# Mutations in a minibinder against a Geotoga petraea MarR regulator

The target is a MarR-family DNA-binding transcriptional regulator from Geotoga petraea.

Target sequence: MENKALEIVKNLKGIMDLFRKAVKNEVKDKNLTSSQVMVIAILSHRKEMKTSELSKELGLSNSTVSGIVDRLEEKKLIERIRSKEDRRVIKVRVNKEFKTSMASKYMDVEEKITNIINKSPKEDIDFILKGLENLKKLLEEEIKE

Starting binder: MRRLTPEEREERDELAELDDSDSPAMRRLLRRNPAARNFRRYMRRHGLSRFADPGDENRILFSFPLDVLLEQEAARQ

Modelled complex:
Amino acid sequence: MENKALEIVKNLKGIMDLFRKAVKNEVKDKNLTSSQVMVIAILSHRKEMKTSELSKELGLSNSTVSGIVDRLEEKKLIERIRSKEDRRVIKVRVNKEFKTSMASKYMDVEEKITNIINKSPKEDIDFILKGLENLKKLLEEEIKE
Amino acid sequence: MRRLTPEEREERDELAELDDSDSPAMRRLLRRNPAARNFRRYMRRHGLSRFADPGDENRILFSFPLDVLLEQEAARQ
């Protein structure tokens, strides 16, 4: 006996993983160390931080983080800025041009997927959309109180 | 409490294979890299997902850091 619910969950996870892998491949070409990737990721979430805050979050020494920040700034992936609250304080953030480039690459992946779907017969697209809408409604009902 | 059947356990394990977050390679990475452990703790503390939020460009880079770390760790052999 086939378990349709499990098949749906497997397909959903597989589709999301394909999307994620496509975005991931765009980053690995930057030849970044693991510590550099973690710093960029935290900065993308926090917007801007002092290097002492990065040290605390990752459990790395201040000298290690300073070196990571130097390397990332040389690659133009992050930038140092003066704090708006206190211009004597220096913070770091993701470089604006790099941030825009990554957003554009993410949109390119979405465009590729959209183009693949649009090659499908309209009837198939309508079935997919209806199925996704129904699944979304089911999940929203369980999340609502 | 009902225990899972062998078939249910196998199906659970198949689902876990689609998500590398609990893979043997991930566990090995976290054992050897305290910064990676702290990064994963940071993700959990802030409710962060491996998947990008399409409406928030600031989270795009956060969706893949552990996967990139796994690839880098494997290359070190």
């Amino acid at each position: 006996m086939e378990n349709k619910a499990l098949e749906i969950v497997k397909n959903l996870k597989g589709i999301m993983d394909l999307f994620r892998k496509a975005v991931k491949n765009e980053v690995k070409d930057k030849n970044l160390t693991s510590s550099q990737v973690m710093v960029i990721a935290i900065l993308s979430h926090r917007k801007e931080m002092k290097t002492s805050e990065l040290s605390k979050e990752l459990g790395l020494s201040n000298s290690t983080v300073s070196g990571i920040v130097d390397r990332l700034e040389e690659k133009k992936l992050i930038e140092r800025i003066r704090s708006k609250e206190d211009r004597r304080v220096i913070k770091v953030r993701v470089n604006k041009e790099f941030k825009t480039s990554m957003a554009s690459k993410y949109m390119d992946v979405e465009e590729k997927i959209t183009n693949i779907i649009n090659k499908s017969p309209k009837e198939d697209i309508d079935f997919i959309l209806k199925g996704l809408e129904n699944l979304k409604k089911l999940l929203e009902e369980e999340i609502k109180e | 409490m009902r225990r899972l059947t062998p078939e249910e356990r196998e199906e659970r394990d198949e689902l876990a294979e689609l998500d590398d977050s609990d893979s043997p390679a991930m566990r090995r990475l976290l054992r050897r890299n305290p910064a990676a452990r702290n990064f994963r703790r940071y993700m959990r503390r802030h409710g962060l997902s491996r998947f990008a939020d399409p409406g928030d460009e600031n989270r795009i880079l956060f969706s893949f850091p552990l996967d990139v770390l796994l690839e880098q760790e494997a290359a070190r052999q």

All structures and binding changes described here are predictions, not measurements.

## A52V/R59Y/F62V

The A52V/R59Y/F62V mutant is predicted to bind the target about as well as the starting binder. Positions 52 and 59 make no lasting contact before or after. In helix 4, Phe62 rests against target Ala41, whereas Val62 only grazes Ala41, Ser44 and His45, so the ring seems dispensable in this combination.

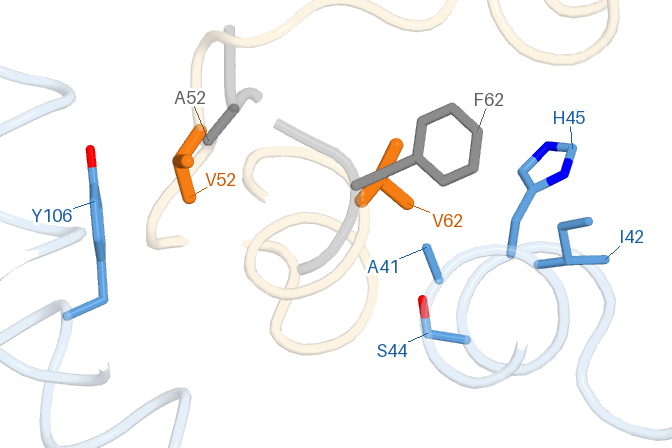
F62V and A52V near target Ala41, Ser44 and His45, with old side chains gray, new ones orange and target residues blue. Dashes in these pictures mark polar contacts in a single prediction; only those that persist from model to model count as bonds in the text.

## A35E/E57L/R76E

In predicted binding, A35E/E57L/R76E is severely impaired, and no reliable complex emerges. Ala35 originally touches target Leu60, Glu57 lies against target Lys99, and Arg76 is free. A charge beside leucine could be costly, as could losing an acid beside lysine, but the effects cannot be separated.

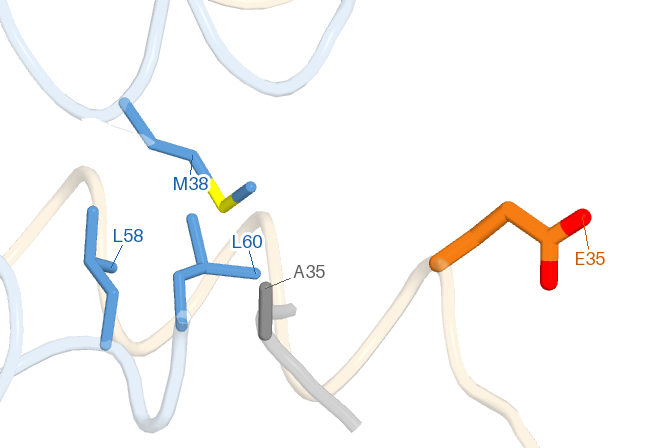
A35E laid onto the parent's pose, near target Met38, Leu58 and Leu60.

## E11D

With E11D, the binder is expected to grip the target about the same. The shorter acid in helix 1 keeps its contact with target Leu6 and adds a salt bridge to Lys10. Such exposed ion pairs compete with water, which may explain the lack of gain. The starting binder remains the parent sequence.

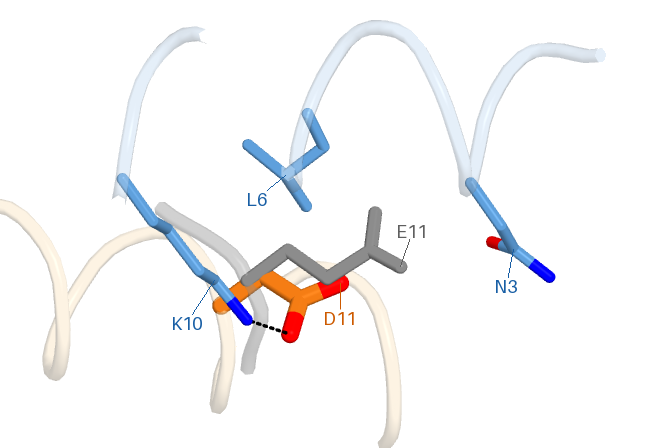
E11D with target Asn3, Leu6 and Lys10.

## A35M

The A35M mutant is predicted to bind the target better. Where alanine in helix 3 reaches only target Leu60, methionine also meets Ser35, Met38 and Leu58, and nearby binder Phe39 picks up target Leu58. The long, flexible side chain probably fills a largely hydrophobic patch that alanine leaves open. A35M joins the parent sequence.

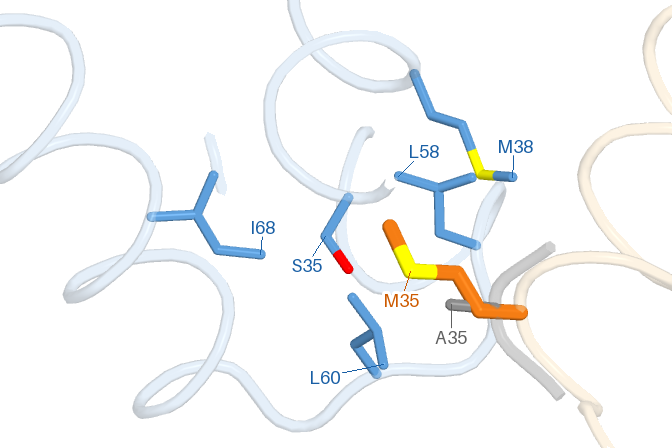
A35M among target Ser35, Met38, Leu58 and Leu60.

## N58D

Binding-wise, N58D is essentially unchanged in the model. Asn58 in helix 4 hydrogen-bonds to target Lys99, while aspartate forms salt bridges with both Lys47 and Lys99. The charge suits these neighbors but brings no clear advantage, and the mutation is not kept.

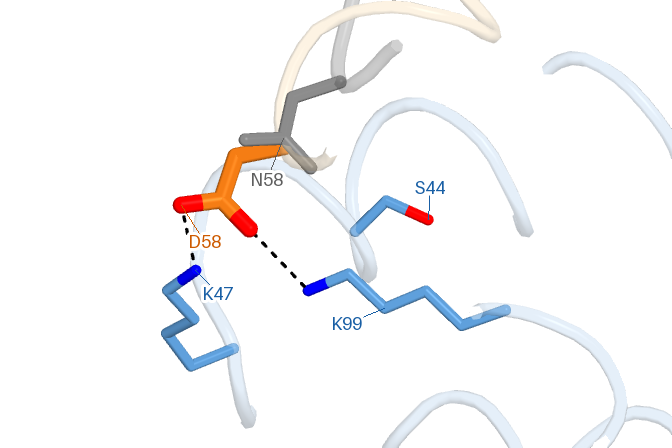
N58D near target Lys47 and Lys99.

## H46N

With H46N, the modelled grip on the target is weaker. Both side chains, in helix 3, touch target His45. Elsewhere, binder Phe64 loses target Val37 and the backbone of binder Asn58 gains a hydrogen bond to target Ser44. These contacts do not clearly explain the decline.

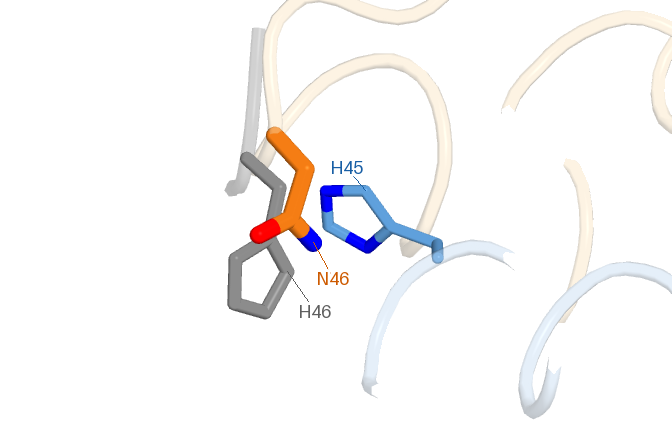
H46N beside target His45.

## R2H/N38S/L66V

The R2H/N38S/L66V mutant is predicted to bind far worse. Asn38 in helix 3 lies against target Leu58 and hydrogen-bonds to its backbone, whereas the shorter serine hardly reaches it. Val66 loses a marginal contact with target Met38, and position 2 stays off the interface. The lost hydrogen bond is a plausible cause, though it is not tested alone.

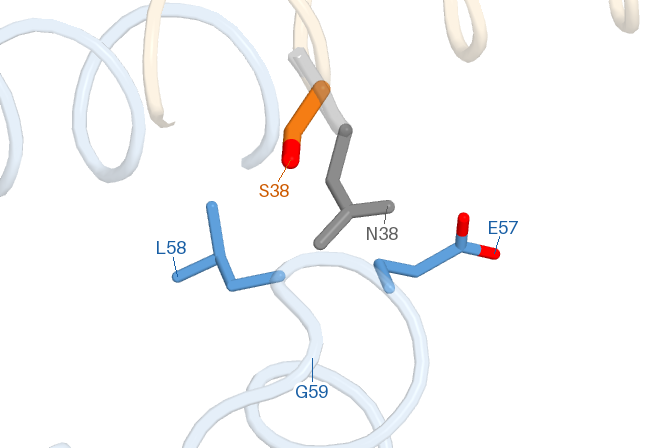
N38S near target Glu57, Leu58 and Gly59.

## N38D/F39Y/E57D

Predicted binding is badly impaired for N38D/F39Y/E57D, which cannot be placed reliably on the target. Aspartate lacks the amide with which Asn38 can donate a hydrogen bond to target Leu58. Tyrosine adds a hydroxyl where Phe39 sits among target Met38, Ala41, Ile42 and Leu58. Either seems likelier to matter than shortening Glu57, which only brushes target Ala103.

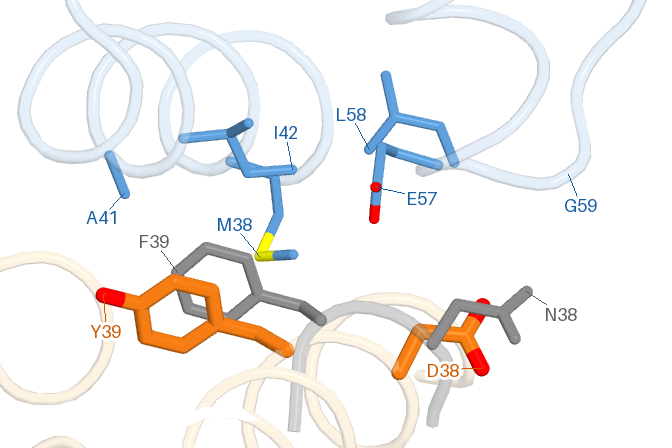
F39Y and N38D near target Met38, Ala41, Ile42 and Leu58.

## M35Y

With M35Y, the binder is expected to grip far less well. Tyrosine keeps target Ser35, Met38 and Leu60 and adds Ser34, but loses Leu58. The binder shifts, pulling its Asn38 off target Leu58 and its Phe39 off both Leu58 and Ile42. A rigid ring apparently cannot fit this patch as methionine does without displacing helix 3.

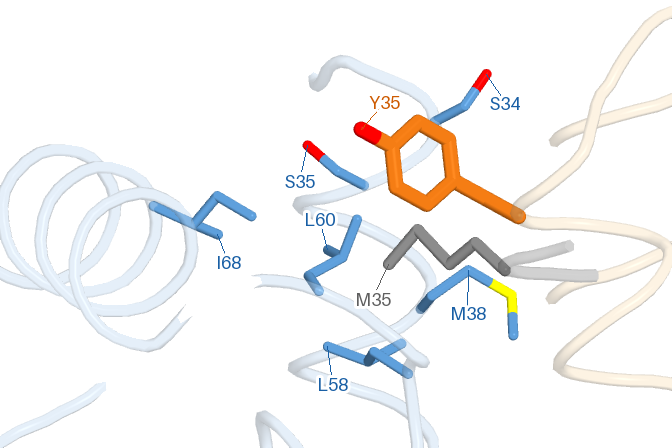
M35Y among target Ser34, Ser35, Met38, Leu58 and Leu60.

## Y42W/L48H/R50Y

The Y42W/L48H/R50Y mutant is predicted to bind much worse, with no dependable binding mode. Tyr42 in helix 3 normally contacts target Ile42, His45, Arg46 and Glu57, and hydrogen-bonds to His45. In the following loop, Leu48 also touches target His45, while Arg50 skims Arg20. Tryptophan may fit the tyrosine site poorly, but the loop mutations could contribute.

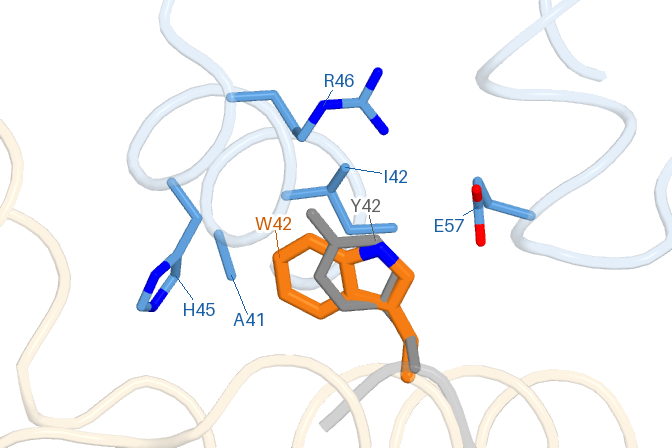
Y42W near target Ile42, His45, Arg46 and Glu57.

## R50E/L61N/S63T

Binding-wise, R50E/L61N/S63T is heavily impaired in the prediction. Leu61 in helix 4 nestles against target Ile40, Ala41 and Met102, and the polar asparagine holds none of them. Thr63 keeps only a trace of serine's contact with target Arg20, and the binder shifts. Glu50 does form a salt bridge with that arginine, but this probably cannot offset the lost hydrophobic packing.

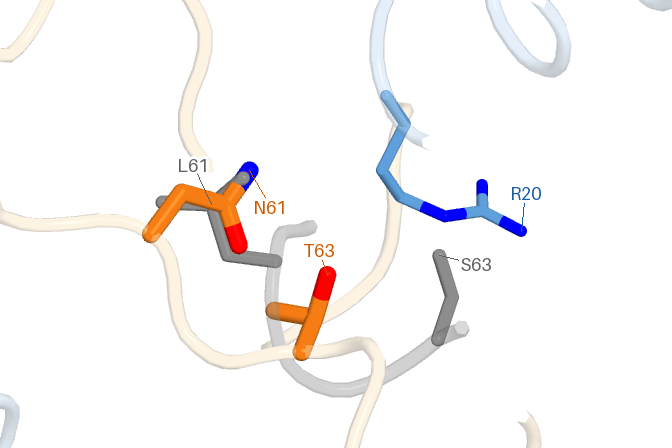
L61N and S63T near target Arg20, with the old binder laid onto the new pose.

## Y42L/L48I/R50E

With Y42L/L48I/R50E, the computed grip is far weaker and the binder's position uncertain. Leucine cannot make Tyr42's hydrogen bond to target His45, and isoleucine reshapes another contact with that histidine. Glu50 reverses a charge near target Arg20. Losing the tyrosine is again a suspect, but again it is not isolated.

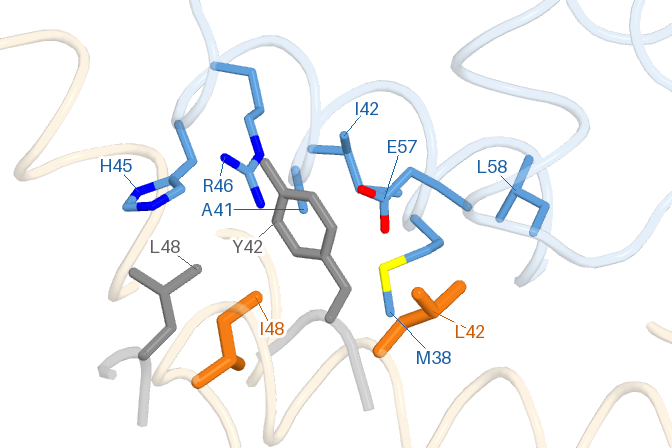
Y42L and L48I near target Ile42, His45, Arg46 and Glu57.

## N33D/N58D/P65M

The N33D/N58D/P65M mutant is predicted to bind far better. Pro65 in helix 4 touches target Val37 and Met38, while methionine, in a shifted pose, spreads across Val27, Val37, Ile40 and Ala41. Asp58 trades the hydrogen bond to target Lys99 for a salt bridge with Lys47. Loop position 33, previously free, now grazes target Ser34, Ser35 and Met38, and neighboring binder Arg32 hydrogen-bonds to that Ser34.

Methionine offers more hydrophobic surface and suits a helix better than proline, making it an attractive explanation, especially as N58D alone is neutral. Still, only the combination is shown to help. All three mutations enter the parent sequence.

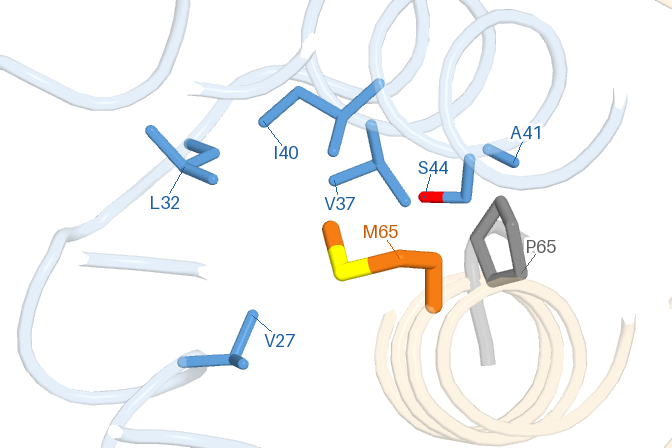
P65M among target Val27, Val37, Ile40 and Ala41, with the old binder laid onto the new pose.

## L18I/H46N/S63A

For L18I/H46N/S63A, predicted binding is about level with the new parent sequence. Position 18 stays clear of the target, and Asn46 still touches target His45. Ala63 gives up serine's hydrogen bonds to target Arg20, which therefore seem nonessential. The contacts do not show why H46N is tolerated here but unfavorable alone in the earlier parent.

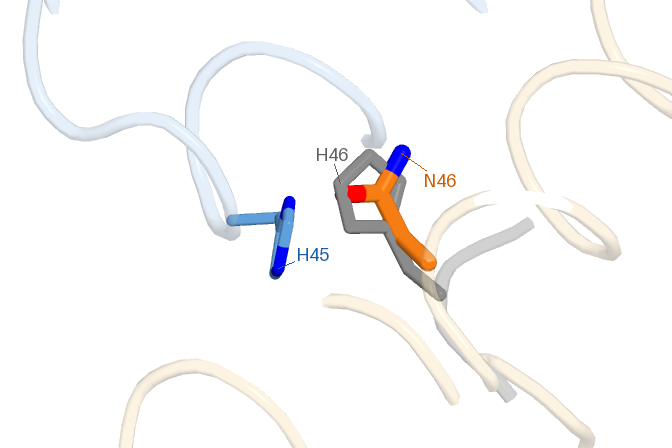
H46N next to target His45.

## L18I/R44K/V68E

With L18I/R44K/V68E, the expected grip is much the same, so the parent sequence stands. Positions 18 and 44 do not engage the target. Val68 in helix 4 contacts target Lys24 and Val27, while glutamate contacts Val27 and Lys28. This lysine-lined edge seems to accept either a small hydrophobe or an acid.

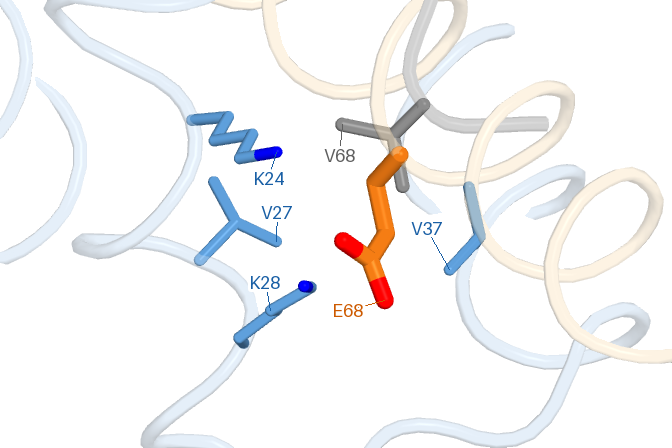
V68E near target Lys24, Val27 and Lys28.

## F39D/D58Q/E71D

The F39D/D58Q/E71D mutant is predicted to bind far worse and yields no trustworthy complex. Aspartate puts a charge where Phe39 meets target Met38, Ala41 and Ile42, probably the harshest change. Gln58 also forfeits the salt bridge to target Lys47, and Asp71 shortens an acid that pairs with target Lys24 and Lys28.

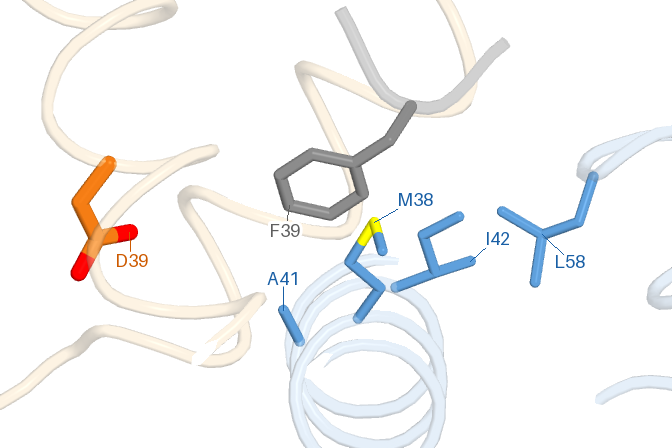
F39D laid onto the parent's pose, near target Met38, Ala41 and Ile42.

## F39W

Binding-wise, F39W is severely impaired in the model, with no convincing placement on the target. Tryptophan is still aromatic and largely hydrophobic, so the space formed by target Met38, Ala41 and Ile42 probably demands a close match to phenylalanine's size and shape.

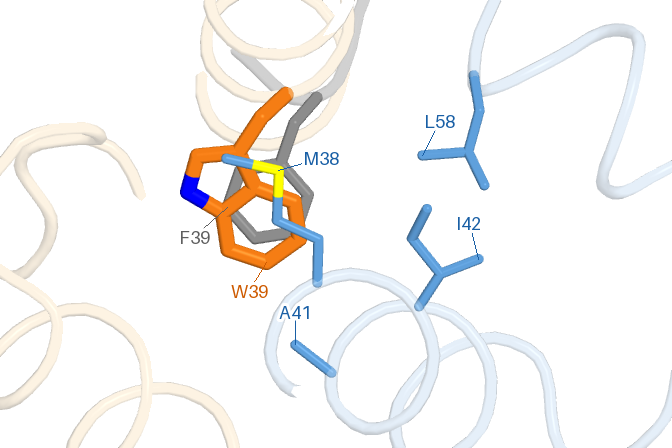
F39W near target Met38, Ala41, Ile42 and Leu58.

## What this target wants

The best design carries N33D/A35M/N58D/P65M. It is predicted to bind far better than the starting binder, through a confidently modelled interface.

Final binder: MRRLTPEEREERDELAELDDSDSPAMRRLLRRDPMARNFRRYMRRHGLSRFADPGDEDRILFSFMLDVLLEQEAARQ

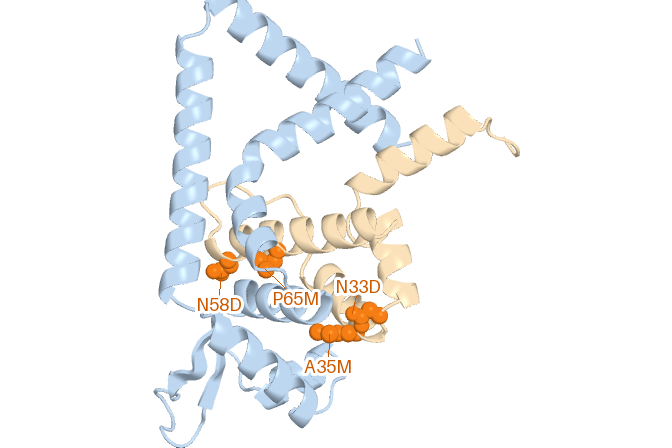
The final complex, with the target pale blue, the binder pale orange and side chains that differ from the start as orange spheres.

The predictions favor closely fitted hydrophobic side chains on binder helices 3 and 4. The firmest evidence is for Met35, against target Met38, Leu58 and Leu60, and for Phe39, against target Met38, Ala41 and Ile42. Combined mutations also support methionine at 65, reaching the target patch from Val27 to Ala41, and leucine at 61, near target Met102.

Among polar contacts, the predictions favor keeping binder Asn38 on the backbone of target Leu58, and binder Tyr42 and, less consistently, His46 beside target His45. Asp33 and Asp58 belong to the best design, but neither has a benefit established on its own. Binder positions 11, 62, 63 and 68 appear more forgiving.

The models disfavor bulky rings in place of Met35 or Phe39 and, less certainly, charged or polar residues at 35, 39 or 61. Extra salt bridges alone bring no clear predicted gain, so hydrophobic fit looks like the better place to seek improvement.